# A nanobody on a 4,5-dioxygenase: reading the interface one mutant at a time

We begin with two sequences.

The target, a 4,5-dioxygenase from Alphaproteobacteria, possibly one domain of it: MDTVESSVIFGYHAHTNFDLDVRDTAVALREEIGKRFDVTLGRVWDKPVGPHLKPMFQVAFTPEQFDKVVPWLMVNHQGLSIFIHPETGDEVQDHRDNALWINEKIGIDIGGLG

The starting binder, a nanobody: QVQLVESGGGSVQAGGSLRLSCAASGYTFSINRIGWFRQAPGKEREGVAALRTSDGTTYYADSVKGRFTVSLDNAKNTVYLQMNSLKPEDTALYYCAAYVVMKYDFDYPKGSLYWGQGTQVTVSA

A model of the two together, with the target as the first chain:
């Protein structure tokens, strides 16, 4: 079995998707994540941006935070869908093939990767 | 905000050595990890070696363990890749990369991974 080394992954992104009618829930979740964990908070986008199909915010974190952040999101997503991917240096593969979804899988537009 | 400039690439016969350098500038205080990726013709880019700046912990791809060493000179903000016992399959464009962490990222929706221009390493049989 051909394998690649996961220990050289530099970091991860979690993108929380929301519809505008529940924006206040998304903003509150973003603030809770930032309060609890050592992460980088992206801005709240009120429209699709890049490959993302809904309004969203990005949270970036190091491998040391993965087993703290991801389990917390699994049980605290507030009904929102969260797209999580590594940063391996292959942007297309990371979004298309190497990703996780918490709650409902919404999908992405690979063509929106810049 | 972070700029990376690689140097030290070149051609060498199998069994030889090369030392790559990557000088980091800009907002280097925010760099959490810095290291090396490579891309051979027709292949995907792969991680080679990384260094966590907070404590100096190093990580290596299995294909280079025991042959390559990553190190950091904090005073110069320069990361090095010492490549020994080089093989033809190490032939690739080697990129320096840095992962930046800060509390808020107001400018971009994408990740904090910054790349150098790449430096070519060619290993002849």
């Amino acid at each position: 079995m051909d394998t690649v080394e996961s220990s050289v992954i530099f970091g991860y992104h979690a993108h929380t998707n929301f519809d505008l009618d529940v924006r206040d829930t998304a903003v509150a979740l973003r603030e809770e994540i930032g309060k609890r964990f050592d992460v980088t908070l992206g801005r709240v986008w009120d429209k699709p941006v890049g490959p993302h199909l809904k309004p969203m915010f990005q949270v970036a974190f190091t491998p040391e935070q993965f087993d703290k952040v991801v389990p917390w999101l699994m049980v605290n997503h507030q009904g929102l869908s969260i797209f999580i991917h590594p940063e391996t240096g292959d942007e297309v593969q990371d979004h298309r093939d190497n990703a996780l979804w918490i709650n409902e899988k919404i999908g992405i537009d690979i063509g929106g990767l810049g | 905000q972070v700029q990376l400039v690689e140097s030290g690439g070149g051609s060498v016969q199998a069994g030889g050595s090369l030392r790559l350098s990557c000088a980091a500038s800009g907002y280097t205080f925010s760099i959490n990890r810095i290291g090396w990726f490579r891309q051979a013709p027709g292949k995907e880019r792969e991680g080679v070696a990384a260094l966590r700046t907070s404590d100096g912990t190093t990580y290596y791809a299995d294909s280079v363990k025991g042959r390559f060493t990553v190190s950091l000179d904090n005073a110069k903000n320069t990361v090095y890749l010492q490549m020994n016992s080089l093989k033809p399959e190490d032939t690739a464009l080697y990129y320096c990369a840095a992962y930046v962490v800060m509390k808020y990222d107001f400018d971009y929706p994408k990740g904090s991974l910054y790349w150098g221009q790449g430096t070519q390493v060619t290993v002849s049989a």

Residues are numbered straight along each chain, not by an antibody scheme. Every structure here is modelled, and every change in binding is a computer's forecast, not something anyone has observed.

## The site

The target offers a greasy patch, with Phe10 at its center and Gly11, Phe61 and Thr62 close by. Next to it runs the strand around Leu41. Further along are Trp45, Val49 and several histidines, and acidic residues, among them Glu64, Glu87 and Glu91, are scattered around the edge.

The nanobody covers this mostly with its long CDR3. Its Tyr99 lies on the greasy patch, its Lys103 and Asp105 pair backbone to backbone with target Leu41, and its Pro109 rests on target Trp45 and Val49. Two salt bridges reach target Glu64, from binder Arg33 and Arg52, and a third joins binder Lys110 to target Glu91.

Each mutant is compared with the reference, the best design so far. One that ranks higher becomes the new reference; otherwise the reference stands.

## CDR1 and the two ends of CDR3

The first mutant carries one substitution in CDR1, Gly35 to Arg, and it ranks far lower. Gly35 only grazes target Phe10, and with arginine there the model can no longer place the binder with confidence. A likely reason is that a long, charged side chain suits neither the tight space nor the greasy neighbor.

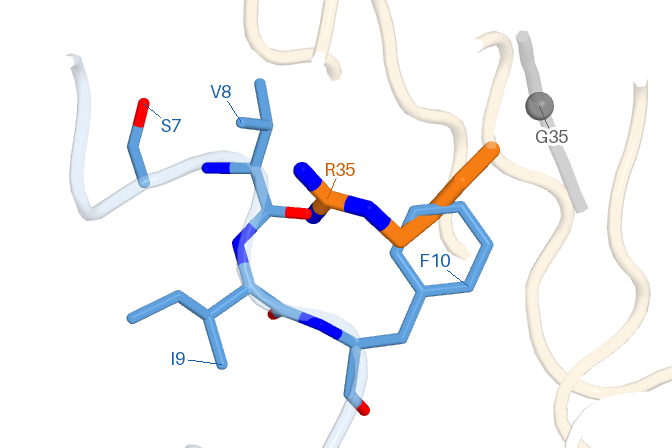
Binder Gly35 to Arg near target Phe10, laid onto the earlier design's pose; old side chain gray, new one orange, target residues blue. Dashes in these pictures mark polar contacts in a single prediction; only those that persist from model to model count as bonds in the text.

Next comes Pro109 to Glu, late in CDR3. This mutant ranks level with the reference, so nothing is carried forward. Pro109 rests on target Trp45 and Val49, and its backbone hydrogen-bonds to Gln58. Glu109 holds no steady contact at all, and binder Tyr99 also loses touch with target Glu87. Those losses would suggest a drop, so the contacts don't explain the tie.

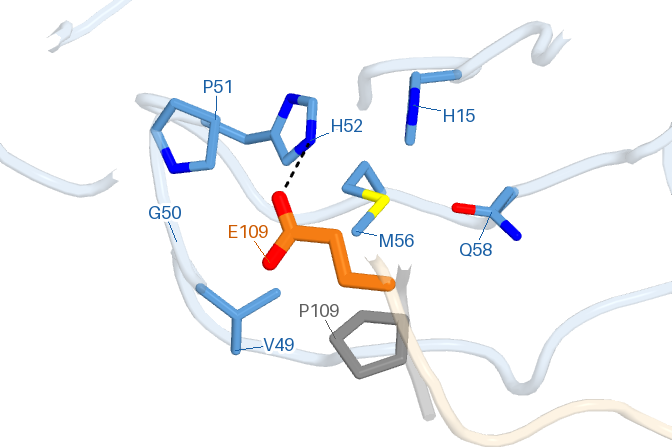
Binder Pro109 to Glu, with target Val49, Pro51, His52 and Gln58 among the residues drawn.

The next mutant pairs Tyr99 to Thr with Gly111 to Lys, and it ranks far lower. Tyr99 covers target Phe10, Gly11, Phe61, Thr62 and Glu87, and its side chain hydrogen-bonds to the backbone of Phe61. Gly111 has only slight contact with His13 and Glu87. With both changed, the predicted placement becomes unreliable. Threonine has no ring to offer the target's phenylalanines, which may be part of the cost, but the pair can't be separated.

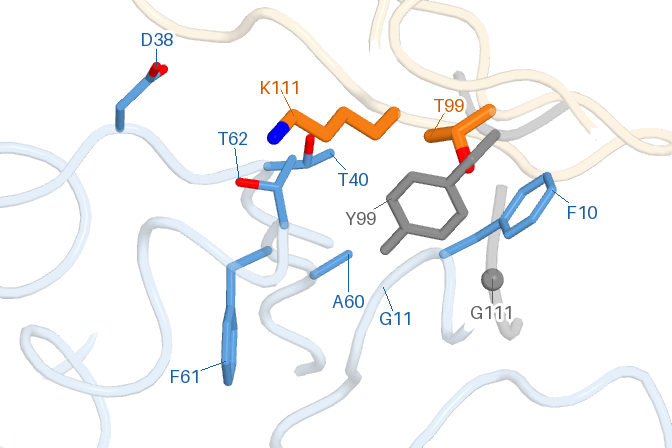
Binder Tyr99 to Thr and Gly111 to Lys near target Phe10, Phe61 and Thr62, laid onto the earlier design's pose.

Three substitutions follow: Tyr99 to Phe, Asp107 to Asn and Gly111 to Thr. Together they rank lower. Phe99 keeps most of the patch but gives up Thr62 and the hydrogen bond to Phe61. Asn107 loses a faint touch on Arg43, while Thr111 gains a backbone hydrogen bond to His13 and contact with Ala60. The larger change is at target Leu41, where the backbone pairing of binder Lys103 and Asp105 disappears, along with the packing of Tyr104. That lost grip plausibly accounts for the drop, though no single substitution can be blamed.

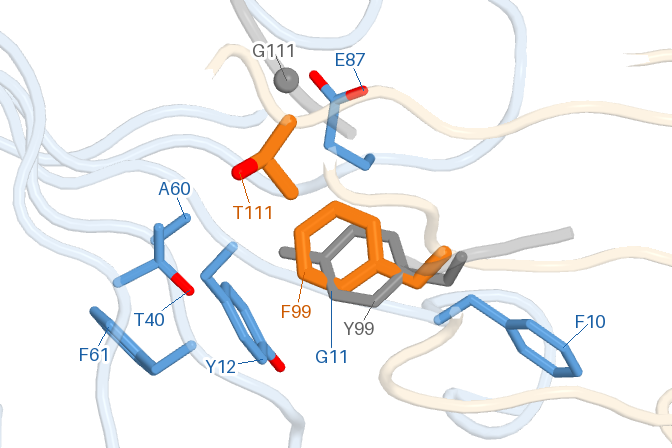
Binder Tyr99 to Phe and Gly111 to Thr, with target Phe10, Ala60, Phe61 and Glu87 among the residues drawn.

## The CDR2 edge, Glu91 and the CDR3 tip

Tyr59 to His, in CDR2, now comes with Ala97 to Met, at the base of CDR3. The mutant ranks about the same, and the reference stands. Tyr59 sits against target Ser7; His59 stays there and adds a hydrogen bond. Met97 makes fuller contact with Phe10 than alanine does. Binder Tyr108 also reaches His52. Against that, binder Arg52 packs less well on Glu64, and Phe106 loses its backbone hydrogen bond to Arg43. Gains and losses seem roughly to cancel.

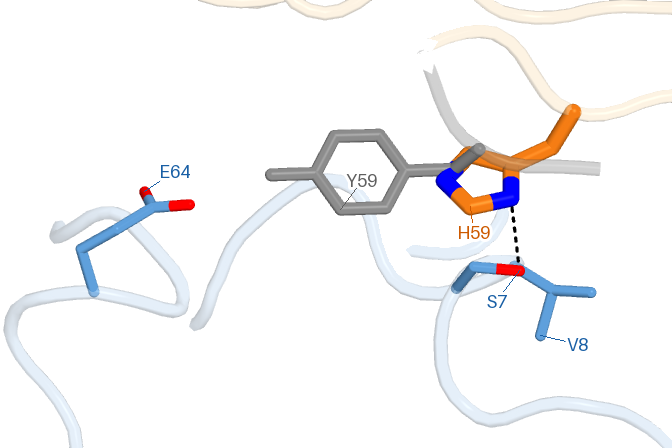
Binder Tyr59 to His beside target Ser7, Val8 and Glu64.

The next mutant combines Gly35 to Ser, Lys110 to Tyr and Gly111 to Asp. It ranks far lower, and again the model finds no placement it trusts. In the reference, Lys110 forms a salt bridge with target Glu91. Tyrosine carries no charge to replace it, and that probably hurts, but three changes at once leave the blame shared.

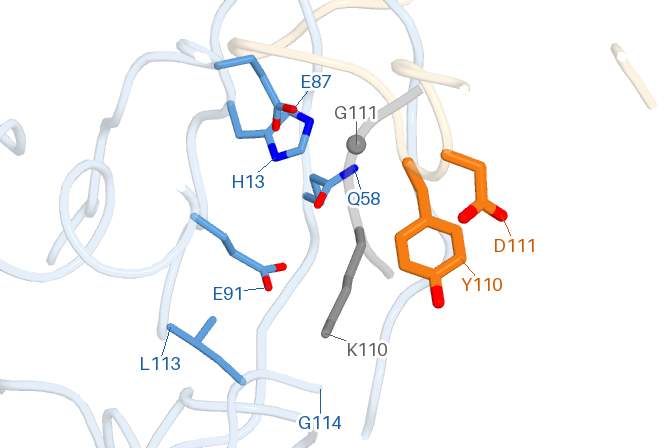
Binder Lys110 to Tyr and Gly111 to Asp near target His13, Glu87 and Glu91, laid onto the earlier design's pose.

Now Ala98 to Val, Met102 to Val and Pro109 to Tyr, all in CDR3. This mutant also ranks far lower, with no dependable pose. Before the change, Ala98 brushes target Phe10, the backbone of Met102 hydrogen-bonds to Thr40, and Pro109 sits on Trp45 and Val49. Without a trustworthy model of the new state, the contacts can't say which substitution does the damage.

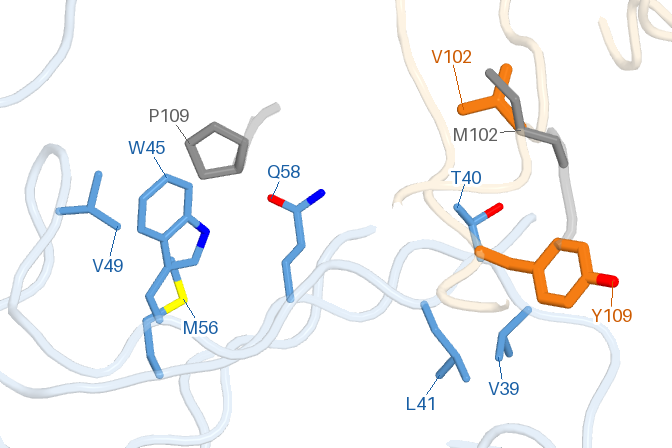
Binder Pro109 to Tyr and Met102 to Val near target Thr40, Trp45 and Val49, laid onto the earlier design's pose.

Staying in the same loop, the next mutant has Asp105 to Ser, Phe106 to Asp and Pro109 to Asp. It ranks far higher and becomes the new reference, with all three substitutions carried forward. Asp109 settles among the target's histidines: its side chain hydrogen-bonds to His52 and His95, its backbone to His13 and Gln58, and it rests on Pro51 and His95. It also sits near Glu91, a like charge. Ser105 keeps the backbone pairing with Leu41 and extends it to Arg43, while Asp106 has little contact. An acid surrounded by histidines is a sensible match and may drive much of the gain, but the three were never tested apart.

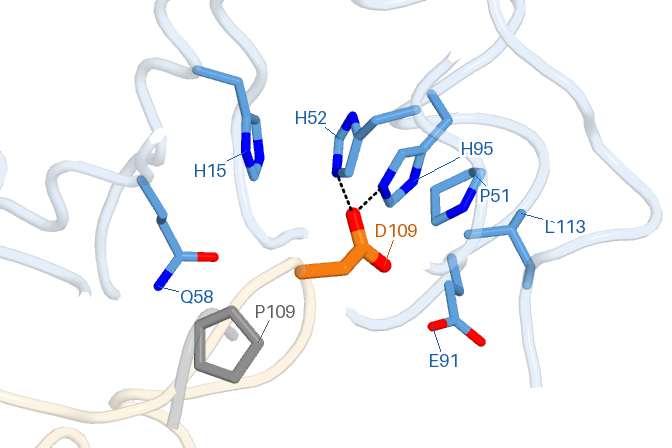
Binder Pro109 to Asp with target His52, His95, Gln58 and Glu91, the old binder laid onto the new pose.

## The aromatic patch and Ser7

From this reference, one mutant takes Tyr99 to Met, Val100 to Ala and Ser105 to Thr. It ranks lower. Met99 still covers target Phe10, Gly11, Phe61 and Thr62, but without the hydrogen bond to Phe61. Ala100 loses a faint touch on Thr40, whereas Thr105 gains contact there and keeps its backbone pairing. Near the histidines, Tyr108 loses backbone hydrogen bonds to His15 and His52, and Asp109 loses its own to His52. A flexible methionine may suit the phenylalanines less well than a ring does, though the trio hides each share.

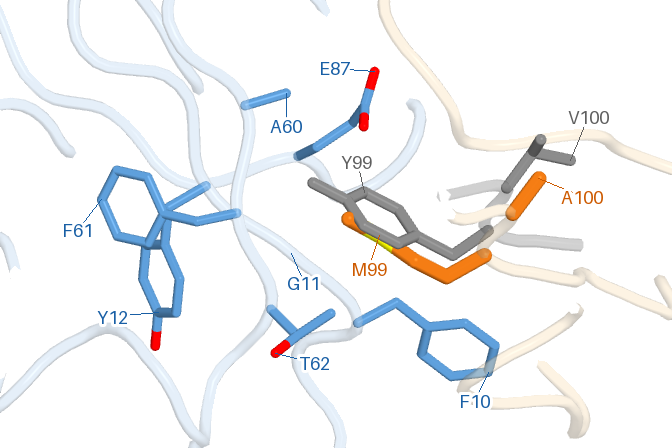
Binder Tyr99 to Met and Val100 to Ala near target Phe10, Phe61 and Thr62.

Tyr99 to Phe now stands alone. This mutant ranks higher, and Phe99 joins the reference. The substitution gives up the side chain's hydrogen bond to the backbone of Phe61, yet it keeps the whole patch and adds target Ala60. Binder Val101 also comes to rest on Asp38 and Val39, and the backbone of Gly111 bonds to Gln58. The likely lesson is that a purely nonpolar ring fits this greasy surface better than one bearing a hydroxyl. The same substitution appears earlier in a mutant that ranks lower, but there it has two companions and a different loop around it.

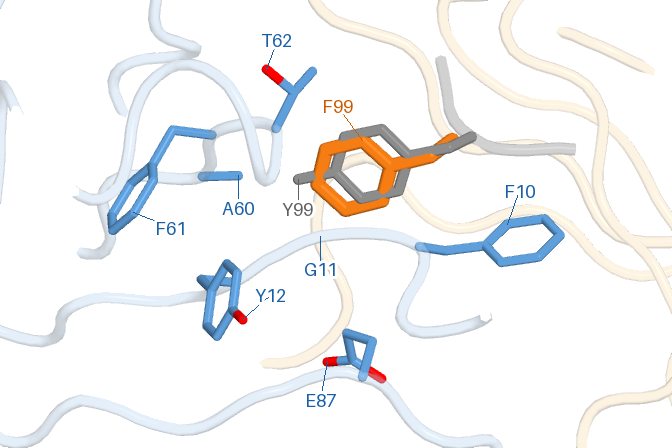
Binder Tyr99 to Phe against target Phe10, Gly11, Ala60, Phe61 and Thr62.

Back in CDR2, Tyr59 to Trp ranks lower. Both side chains rest on target Ser7, so the bigger ring wins no new partner, and binder Val101 slips off Val39. Perhaps a small polar serine simply has little to offer extra aromatic bulk.

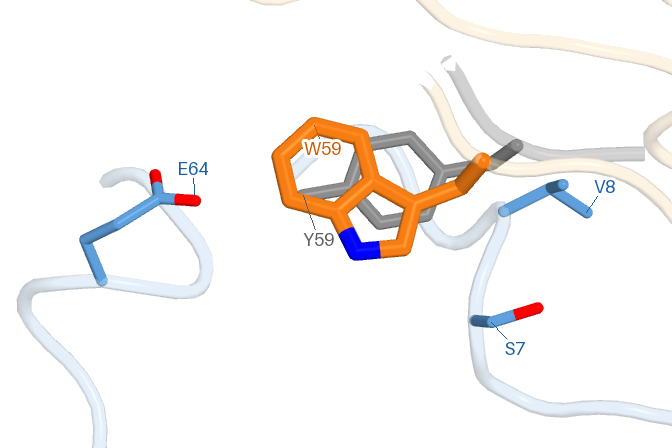
Binder Tyr59 to Trp beside target Ser7, Val8 and Glu64.

## The histidine cluster

Asn32 to His, Asp106 to Trp and Asp109 to Asn come together in the next mutant, which ranks far lower. His32 still sits on target Thr62, and Trp106 finds no more than the slight contact Asp106 had with Arg43 and Trp45. Position 109 changes most: Asn109 keeps one hydrogen bond, to His95, and loses its links to His13, His52, Gln58 and Pro51. Losing the negative charge among histidines is a plausible cause, though not an isolated one.

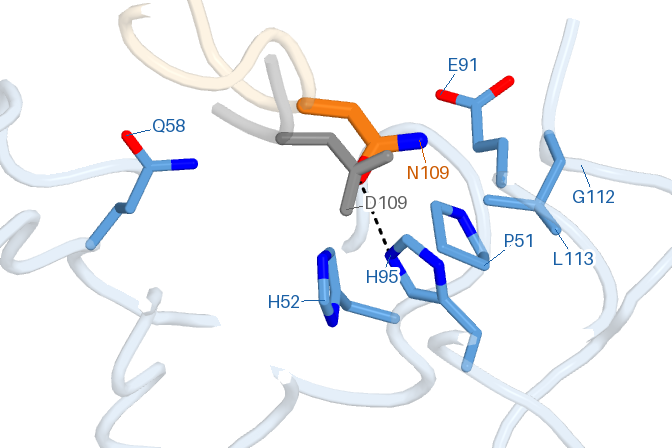
Binder Asp109 to Asn near target His52, Gln58, Glu91 and His95.

Another mutant also has Asp106 to Trp, this time with Asp109 to Glu. It too ranks far lower. Glu109 hydrogen-bonds to target His15, His52 and His95, but its backbone lets go of His13 and Gln58. Elsewhere, binder Arg45 loses its side chain's bond to the backbone of Gly89. Since the acid still meets the histidines, suspicion falls on the bulky Trp106, which again gains no real contact; the pair alone can't prove it.

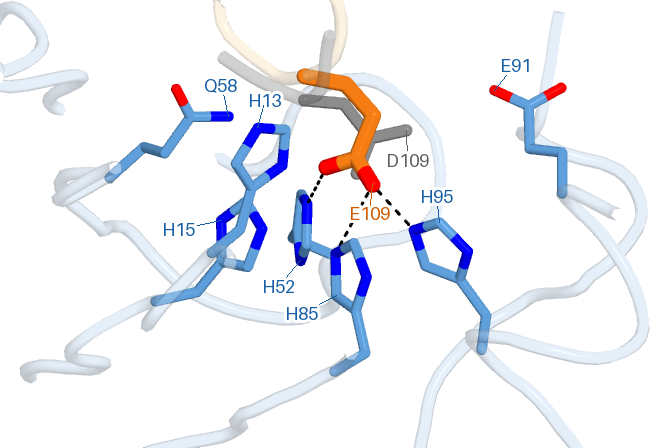
Binder Asp109 to Glu among target His15, His52, His95 and Glu91.

## The strand at Leu41 and its neighbors

The next mutant makes three positions larger: Gly35 to Leu, Ala98 to Tyr and Ser112 to Phe. It ranks far lower. Leu35 does press on target Phe10, and Phe112 swaps a hydrogen bond with Thr40 for contact with Thr40 and Ala60. Tyr98, however, finds nothing steady, and binder Phe99 comes away from Phe61. Crowding is the likely explanation, with the added bulk pushing better contacts aside.

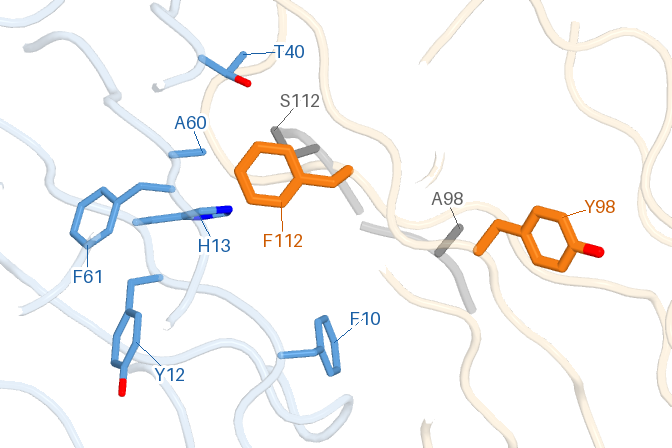
Binder Ser112 to Phe and Ala98 to Tyr near target Phe10, Thr40, Ala60 and Phe61.

With Ala97 to Ser, Val101 to Ile and Ser105 to Gln, the outcome is again far lower. Ser97 has less contact with target Phe10 than alanine had. Ile101 leaves Asp38 but reaches Ala60, Phe61 and Thr62 as well as Val39. Gln105 still pairs with Leu41 but not with Arg43, and the framework contacts of binder Phe37 with Gly89 and Glu44 with Asp90 vanish. Isoleucine's new contacts evidently don't compensate, and the separate costs stay unknown.

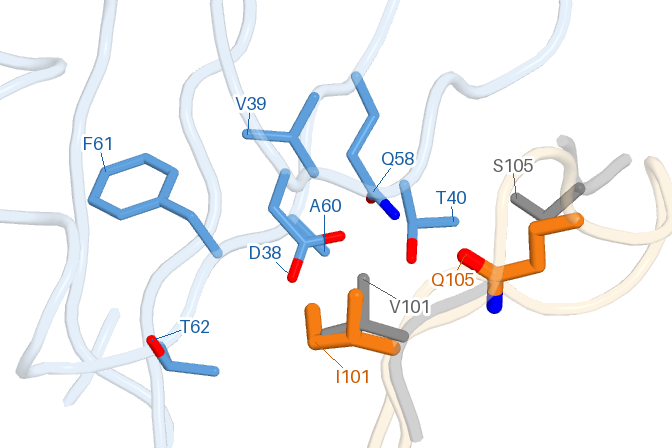
Binder Val101 to Ile and Ser105 to Gln near target Asp38, Val39, Ala60 and Phe61.

Phe99 to Ser and Ser105 to Asp make up the next mutant, which ranks far lower. Ser99 keeps only Phe10 from the whole patch, and Asp105 loses the pairing with Arg43. A small polar side chain can't cover what a phenyl ring covers, and that is probably the main cost, although Asp105 may add to it.

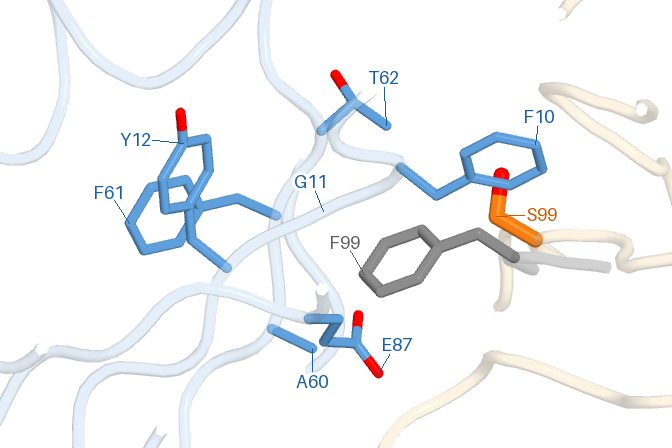
Binder Phe99 to Ser near target Phe10, Gly11, Ala60, Phe61 and Thr62.

Lys103 to Arg, on its own, ranks about the same, so lysine stays. Lysine's side chain hydrogen-bonds to the backbone of target Gly34; arginine's does not. The backbone pairing with Leu41 survives in both. It seems that the side chain's bond carries little weight here.

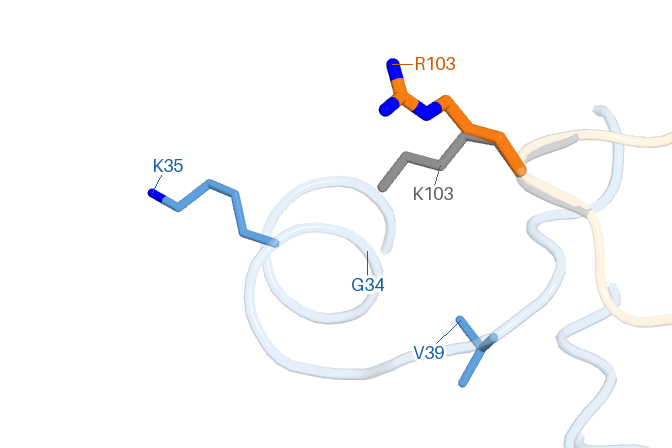
Binder Lys103 to Arg near target Gly34, Lys35 and Val39.

Ser105 to Asn, also alone, ranks lower. Asn105 holds its backbone pairing with target Leu41 but loses Arg43, and binder Tyr108 drops its backbone bond to His15. The bulkier side chain may disturb a loop that relies on its backbone.

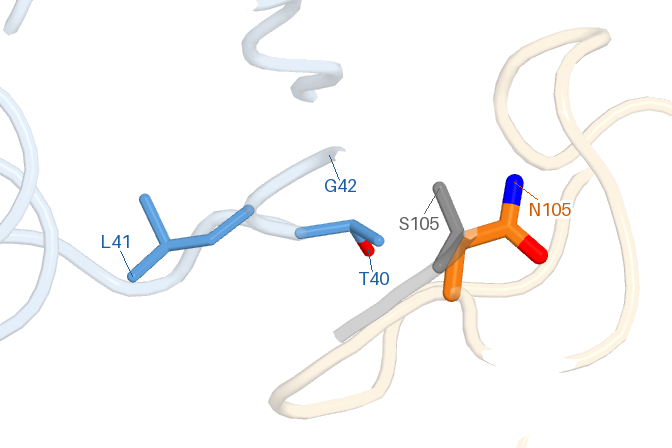
Binder Ser105 to Asn near target Thr40, Leu41 and Gly42.

## CDR1 and the histidines together

Here Ile34 to Tyr, in CDR1, joins Asp109 to Glu. The mutant ranks higher, and both substitutions enter the reference. Tyr34 only skims target Phe10, as Ile34 did. Glu109 keeps every bond Asp109 had, to His13, His52, Gln58 and His95, and no longer crowds Glu91 with a like charge. Binder Arg45 and Gly47 gain backbone pairing with target Asp90 and Thr88, while Lys103 loses its bond to Gly34. Easing that repulsion may help, but Tyr34's share is unknown.

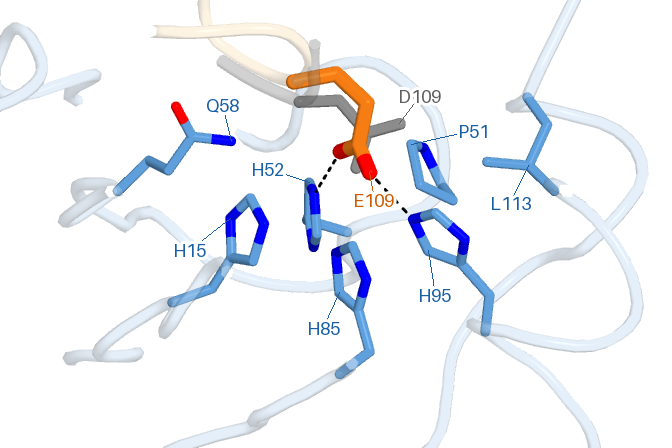
Binder Asp109 to Glu with target Pro51, His52, Gln58 and His95.

That last reference is the best design overall, predicted to rank far higher than the start. It differs by Ile34 to Tyr, Tyr99 to Phe, Asp105 to Ser, Phe106 to Asp and Pro109 to Glu.

The best design: QVQLVESGGGSVQAGGSLRLSCAASGYTFSINRYGWFRQAPGKEREGVAALRTSDGTTYYADSVKGRFTVSLDNAKNTVYLQMNSLKPEDTALYYCAAFVVMKYSDDYEKGSLYWGQGTQVTVSA

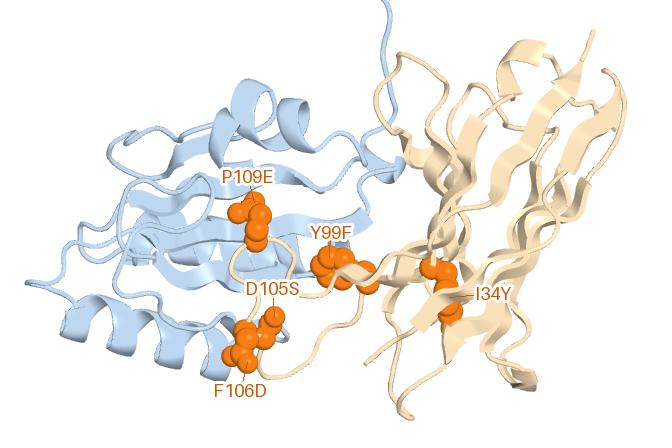
The whole complex, target pale blue and binder pale orange, with the side chains that differ from the start as orange spheres.

## What this target wants from a binder

The predictions favor a nonpolar aromatic ring at position 99, lying on target Phe10, Ala60 and Phe61. Phenylalanine beats tyrosine in the one clean comparison, and the mutants with methionine, threonine or serine there all rank lower, though always with companions.

At 109 they favor an acid among the target's histidines, provided the surrounding loop suits it: glutamate in the starting loop gains nothing, and beside Trp106 it fares badly. Position 105 seems to want a small serine that leaves the backbone free to pair with Leu41 and Arg43; asparagine alone ranks lower.

Keep the positive charges that face target Glu64 and Glu91. Only Lys110 is ever tested, and never by itself. At 103, lysine and arginine serve equally well.

Avoid bulk where the fit is close. Every change at Gly35 ranks far lower, and arginine does so alone. Trp59 gains nothing over tyrosine, and Trp106 appears only in mutants that rank far lower. None of this shows that the best design binds; it shows where the model expects binding to be won or lost.